The target is a YbjN domain-containing protein from Cellulomonas.

Target sequence: MGFFTKPDAAGAAAGPEPLSHERITAVLDARDMKYGVDDDGDIGGYWDGHLFYFFRIGGQQEYLQVRGRWNRKVGLDQYARVVDLVNTWNSEKLWPKGYVRAEDDVVGVYAEHTVDYEHGVTDQQIDLHLACGITTALSLFEQLDEAYPAEAALAKAEYESE

Starting minibinder: RRRFSRDTLQFMALFFESMLAAAAGPDDPEFDELRRAIREAFDKLFKELDDDDDDDDDAVDASWRELMALFGEFQDLAARRR

The predicted pose of the binder on its target:
């Protein structure tokens, strides 16, 4: 029996299929996106200097999560302001959901778009999920860059010199 | 040198067109005005990236900020209209 379709002798209609590593990379490949696979097998890449991952999570790896991390370096004395900016974003925007962590001596900001595909997913849904997660994360991060223009300029200069 | 790729912008344009088609009705003037502004901002940014004769990073940065602000407005409007 087909995994997420019930094929019959007359030919099964294409429908939602299980989420998989290869289906995520196929979408990225079709769009000529630059990405890599790390030693843990996680798919990731850089957009505007920000590191993005495309995780499969859950006991059956059925949740797709696009996660970006804001790469500008802002000191922990700014933690409360960054929390306020991200919380305001979350209250006003549909995507992504952001959160803030104290990480050693800098403020970490993450943007996530996570969906449960336990009932399967189409290639078009994966394509839209990746586009939404990246695009809306970049929009949040640009708002943060405008709040911290010196730190953004430094990070952009470093990224562009690589 | 690698801040924005043409492929990334096309990916973002795909998202915009898909979400706008899902969110707005055909006779919503506020969405129509925003749709035009976003399409114009994309066109401007694509042209600035395609200009091999003049690598004006300030113009690309300004166009990018404009596009990101318009996306913010789109999300705000969509949230209010649901």
């Amino acid at each position: 029996m087909g995994f997420f379709t019930k094929p019959d002798a007359a030919g099964a209609a294409a429908g939602p299929e299980p989420l998989s590593h290869e289906r995520i990379t196929a979408v990225l490949d079709a769009r000529d996106m630059k990405y890599g696979v790390d030693d843990d097998g996680d798919i990731g890449g850089y957009w505007d200097g920000h590191l993005f991952y495309f995780f499969r999570i859950g006991g059956q790896q059925e949740y797709l999560q696009v996660r970006g991390r804001w790469n500008r370096k802002v000191g922990l004395d700014q933690y409360a302001r960054v929390v306020d900016l991200v919380n305001t974003w979350n209250s006003e925007k549909l995507w992504p959901k952001g959160y803030v962590r104290a990480e050693d001596d800098v403020v970490g900001v993450y943007a996530e778009h996570t969906v449960d595909y336990e009932h399967g997913v189409t290639d078009q849904q994966i394509d839209l999920h990746l586009a939404c997660g990246i695009t809306t994360a970049l929009s949040l991060f640009e708002q943060l860059d405008e709040a911290y223009p010196a730190e953004a300029a430094l990070a952009k200069a470093e990224y562009e010199s690589e | 040198r690698r801040r924005f790729s043409r492929d990334t912008l096309q990916f973002m344009a795909l998202f915009f067109e898909s979400m706008l088609a899902a969110a707005a009705g055909p006779d919503d003037p506020e969405f129509d005005e925003l749709r035009r502004a976003i399409r114009e901002a994309f066109d401007k940014l694509f042209k600035e990236l395609d200009d091999d004769d003049d690598d004006d990073d300030d113009a690309v940065d300004a166009s990018w900020r404009e596009l990101m602000a318009l996306f913010g407005e789109f999300q705000d409007l969509a949230a209010r209209r649901r």

All structures and binding changes were computed rather than measured, with each variant judged by a structure prediction model's interface score.

## Variant 1

M12->F/F15->P/M19->L/A79->V changed binder residues that touched target T135, the W95/A131/C132/T135/T136 patch, W95 and L94, respectively. The combination was predicted to weaken binding greatly. F12 and V79 gained contacts, but P15 reached only target A131. Losing the aromatic ring and putting proline inside helix 1 probably outweighed those gains.

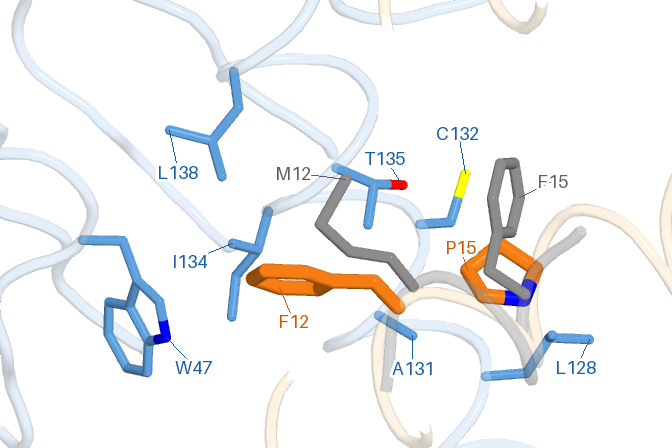
F15->P and M12->F near target A131 and T135, with old side chains gray, new ones orange and target residues blue. These views use one predicted model apiece and draw its polar contacts as dashes; the discussion ignores those that don't recur across predictions.

## Variant 2

In F11->L/L14->D, the phenylalanine had lain against target R31, M33, L130, A131 and I134, while the leucine grazed R31 and D127. This variant was far superior by the score and became the parent. L11 kept all those partners except L130, and D14 formed a salt bridge with target R31. That charge pair is a plausible cause, though neither substitution was tested alone.

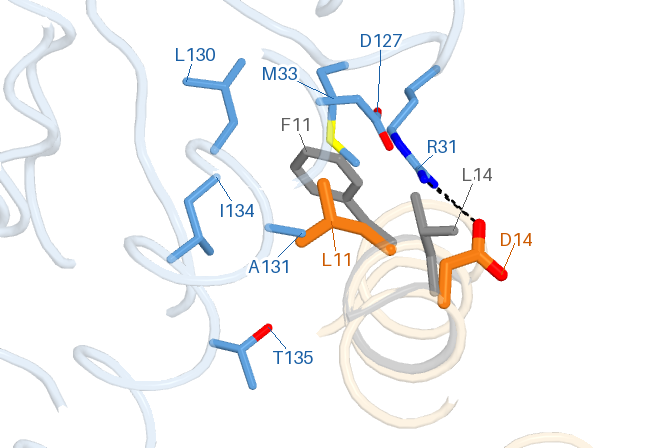
F11->L and L14->D beside target R31, M33, A131 and I134.

## Variant 3

D7->P/A23->L replaced an aspartate near target D32 and an alanine with no stable contact. The pair was predicted to strengthen binding and was carried forward. P7 rested against target D32, and L23 reached target W95. Relief of charge repulsion, added hydrophobic contact or both may have helped.

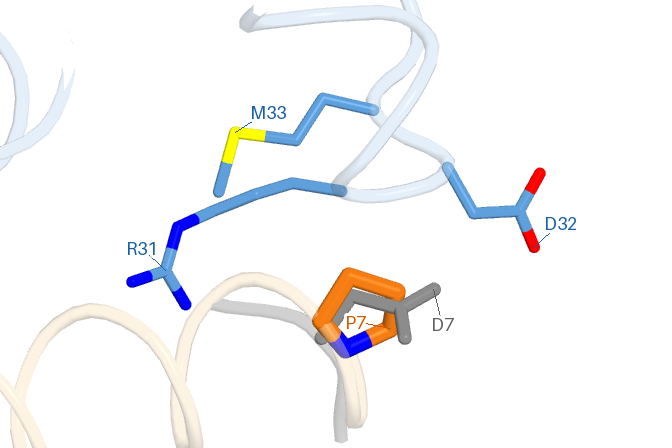
D7->P beside target R31, D32 and M33.

## Variant 4

Before R3->L/M12->Y/D32->A/D76->S, binder R3 formed salt bridges with target D48, E142 and D145. M12 touched target T135, D76 paired with target K93, and the binder's own D32 had no steady partner. Predicted binding diminished sharply. Y12 added target L138 and S76 hydrogen-bonded to target K93, but L3 could not pair with the acidic cluster, which may have been the main cost.

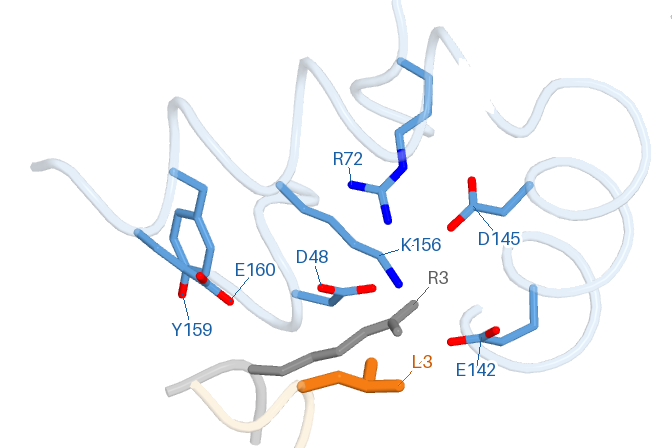
R3->L near target D48, E142, D145 and K156.

## Variant 5

R65->E/G72->L altered an arginine lying against target E142 and E146 and a glycine skimming target K93 and S139. The result was inferior to the parent by the score. L72 reached target W89, but E65 put a negative charge near target E142. Repulsion is one likely factor, and bulk at position 72 may be another.

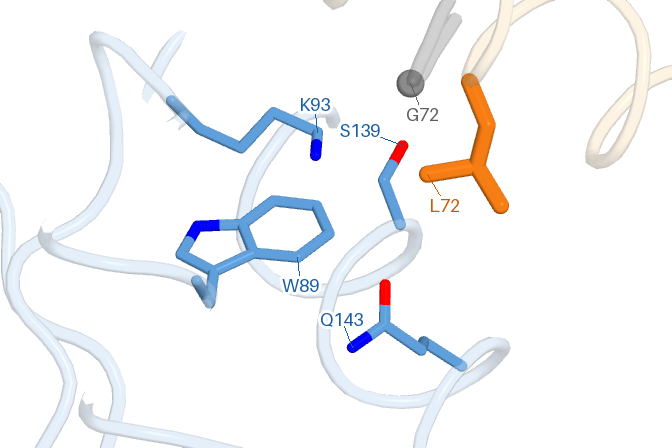
G72->L near target W89, K93 and S139.

## Variant 6

In D61->E/Q75->Y, the aspartate had paired with target K156, and the glutamine had hydrogen-bonded to the backbone of target L94 and W95. The change was predicted to be deleterious. E61 kept the salt bridge but sat near target E142, while Y75 bonded to target S139 instead. Tyrosine probably could not make up for the amide's fit to the backbone.

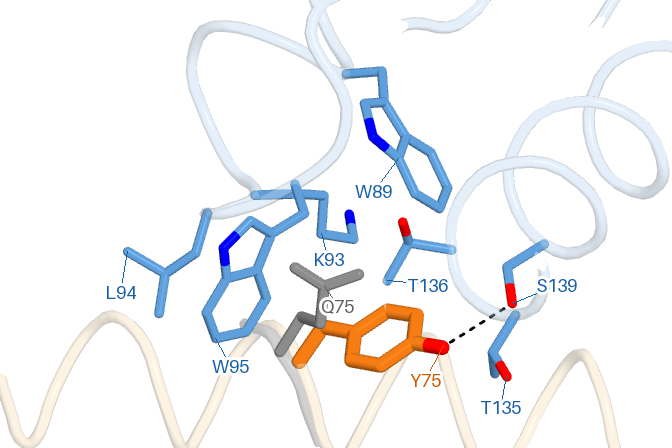
Q75->Y among target W89, L94, W95 and S139.

## Variant 7

P7->L/R65->P replaced the proline on target D32 and the arginine on target E142 and E146. This was predicted to weaken binding. L7 still touched target D32, whereas P65 kept only target E142. Proline lacks a backbone NH and may have strained helix 3.

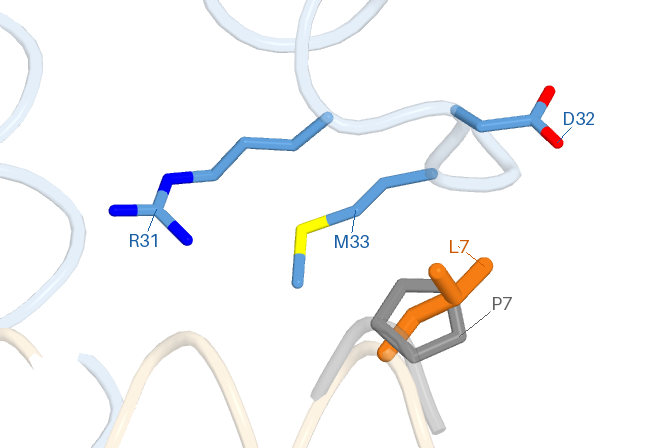
P7->L next to target R31, D32 and M33.

## Variant 8

Ahead of R1->K/F71->W, binder R1 lay along target Y159 and E160, and F71 touched target T135. The variant was inferior by the score. K1 preserved a backbone hydrogen bond to target E160, but W71 left T135 and only brushed target S139. Binder M68 and Q75 also lost hydrogen bonding, suggesting that the larger ring unsettled helix 3.

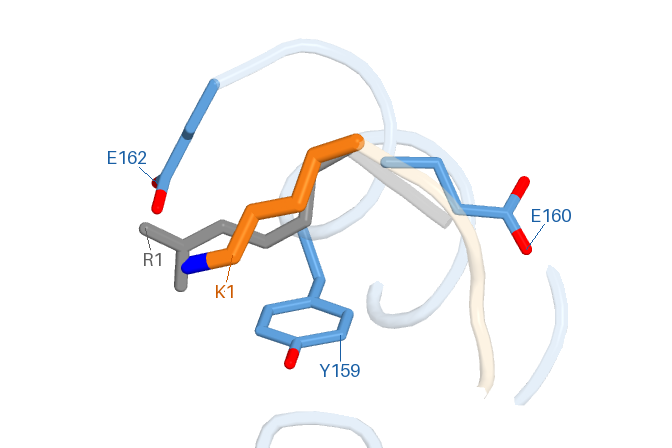
R1->K alongside target Y159, E160 and E162.

## Variant 9

R1->V/R3->Q/P7->Y/F15->A changed residues contacting, in order, the target's Y159 and E160, its acidic cluster, its D32 and the patch around its T135. Binding was predicted to fall steeply. Y7 added target M33, but V1 made little contact, Q3 had no salt bridges, and A15 kept only target A131 and C132. Removing a charged anchor and an aromatic one together likely explains the drop.

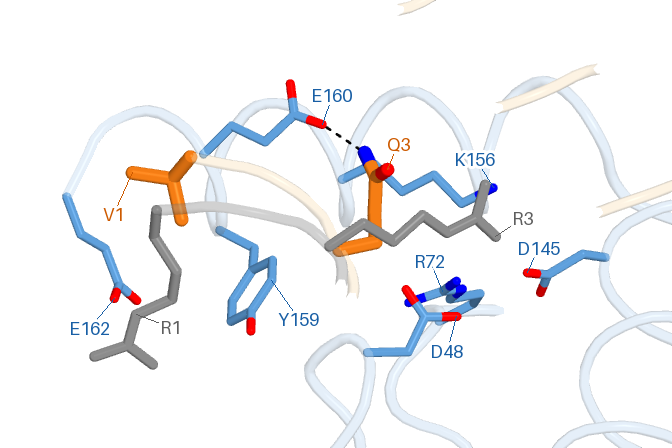
R3->Q and R1->V near target D48, D145, K156 and E160.

## Variant 10

With P7->D/Q10->D/D14->L/A78->V, the residues replaced were P7 on target D32, D14 paired with target R31, and Q10 and A78, which grazed target R31 and L94. The set was predicted to be strongly deleterious. V78 settled against target L94, but the R31 salt bridge vanished and D7 again faced a like charge. Both reversals support the idea that charge matching matters here.

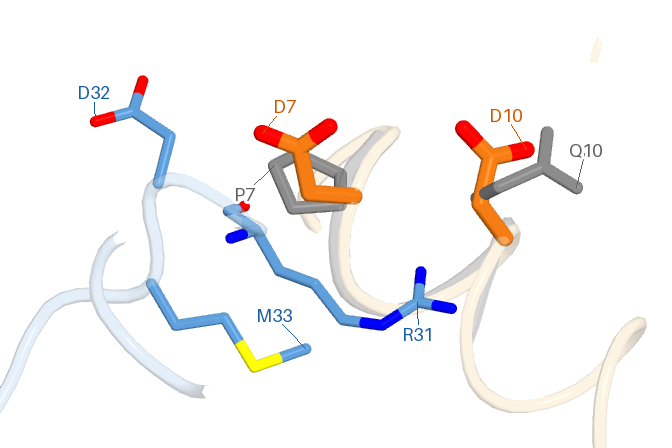
P7->D and Q10->D beside target R31 and D32.

## Variant 11

R1->K/G72->F changed the arginine along target Y159 and E160 and the glycine near target K93 and S139. It was predicted to diminish binding. K1 paired with target E162 and F72 reached target W89, S139 and Q143, but binder M68 lost its backbone hydrogen bond to S139. As with leucine, bulk at position 72 may have kept the helix from seating closely.

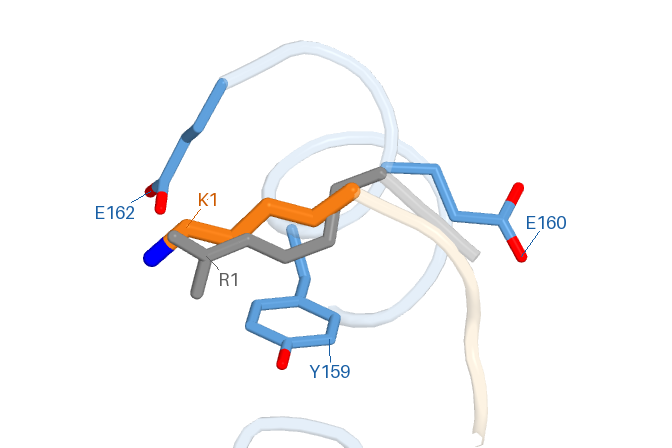
R1->K with target Y159, E160 and E162.

## Variant 12

R1->K/Q10->N combined the same terminal substitution with shortening a glutamine that hardly reached target R31. The effect was predicted to be neutral, so the parent stayed. K1 again paired with target E162, and N10 remained marginal. Lysine thus seemed tolerated, pointing to W71 and F72 as the likelier liabilities in variants 8 and 11.

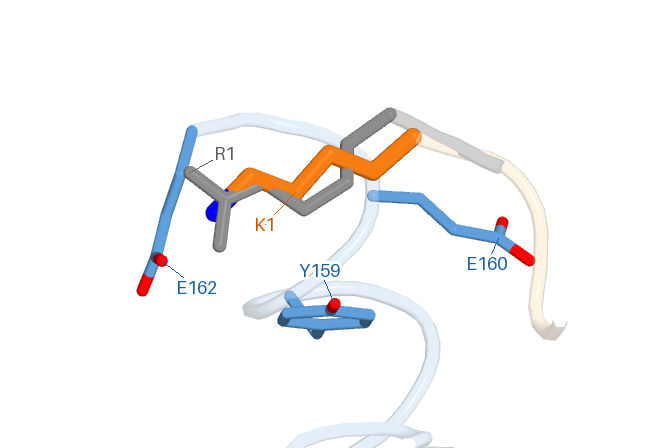
R1->K near target Y159, E160 and E162.

## Variant 13

In F46->Y/M68->L, the phenylalanine had no lasting target contact, while the methionine sat against target L138, S139 and E142. The score was essentially unchanged, and the variant was not kept. Y46 stayed off the interface, and L68 reproduced methionine's contacts, so either side chain apparently fit there.

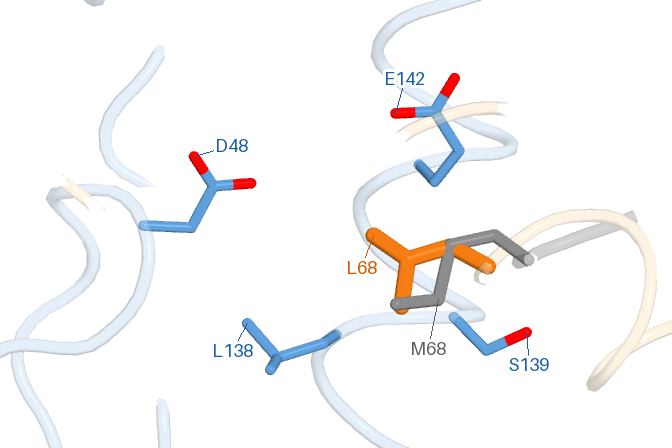
M68->L against target L138, S139 and E142.

## Variant 14

M68->L/A69->R/D76->S/A79->V changed that methionine again, along with a non-contacting alanine, an aspartate paired with target K93 but close to target E92, and an alanine grazing target E92 and L94. The combination was predicted to boost binding and became the parent.

S76 hydrogen-bonded to target K93 without facing E92 with a like charge, and V79 nestled against target K93 and L94. L68 kept the existing contacts, R69 skimmed target E142 and E146, and binder G72 gained a backbone hydrogen bond to target S139. Less repulsion and closer packing probably contributed, though no substitution was isolated. S76 and V79 had each appeared in a much inferior variant, where other changes may have masked any benefit.

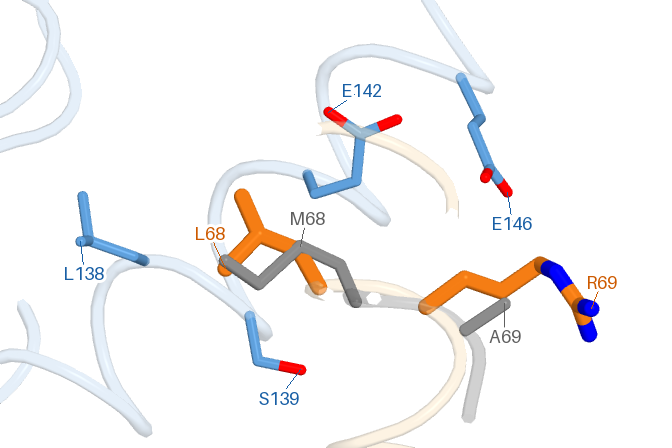
M68->L and A69->R near target L138, S139, E142 and E146.

## Variant 15

P7->L/L68->I replaced the proline on target D32 and the leucine on target L138, S139 and E142. By the score, it was inferior to the new parent. L7 retained its contact, but I68 lost target L138. Beta branching may fit poorly there, although L7, also present in variant 7, could share the blame.

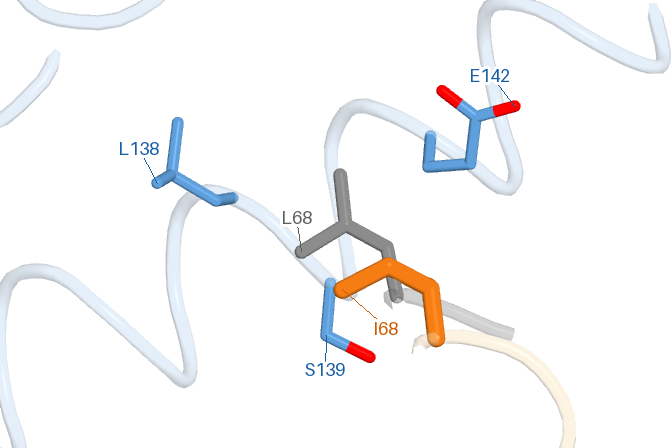
L68->I beside target L138, S139 and E142.

## Variant 16

Before F15->I/W64->L/S76->W/V79->R, binder F15 covered the patch around target W95 and T135, W64 engaged target D48 and L138, and S76 and V79 both met target K93. These substitutions were predicted to weaken binding. W76 and R79 made contacts around target E92, but I15 lost target W95, L128 and T136, and L64 had no steady partner. The smaller side chains probably lacked the reach of the rings.

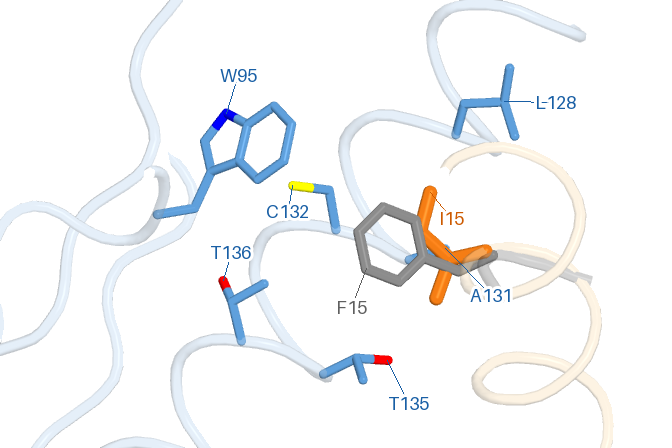
F15->I among target W95, L128, A131, C132, T135 and T136.

## Variant 17

R1->K/S18->A changed the arginine on target Y159 and E160, which also lay near target K34, and a serine just brushing target L128. Predicted binding stayed about level, and the parent was retained. K1 paired with target E162, and A18 remained peripheral. The contacts do not clearly explain why the added salt bridge brought no gain.

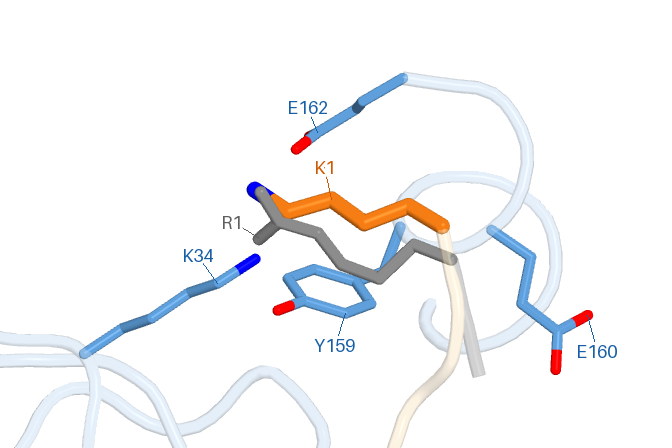
R1->K near target K34, Y159, E160 and E162.

## The best design and its lessons

Variant 14 was the best overall and far superior to the start by the score. It carried D7->P/F11->L/L14->D/A23->L/M68->L/A69->R/D76->S/A79->V, and its interface was modelled with confidence.

Final sequence: RRRFSRPTLQLMADFFESMLAALAGPDDPEFDELRRAIREAFDKLFKELDDDDDDDDDAVDASWRELLRLFGEFQSLAVRRR

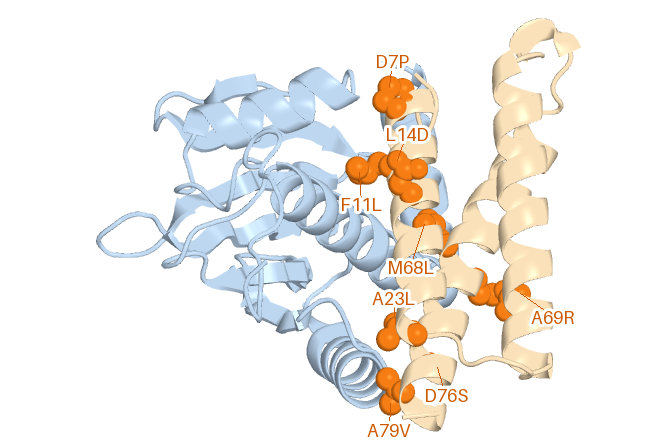
The final complex, with the target pale blue, the binder pale orange and side chains that differ from the start as orange spheres.

The predictions favored a hydrophobic center. On binder helix 1, that meant aromatic F15 on the target's W95/A131/C132/T135 patch, L11 against target M33 and I134, and M19 and L23 on target W95. On helix 3, it meant W64 and leucine or methionine at 68 against target L138, F71 on target T135, and V79 by target L94.

Around that center, they favored matched polar groups: R3 for target D48 and D145, D14 for target R31, D61 for target K156, R65 beside target E142, and Q75 for the backbone of target L94 and W95. Uncharged P7 and S76 suited the sites near target D32 and E92, and position 1 accepted arginine or lysine.

Since substitutions always came in groups, the cautions are inferences. The predictions argued against proline at binder positions 15 or 65, acids at 7 or 65, bulk at 72, a larger ring at 71, and giving up R3, D14, F15 or Q75.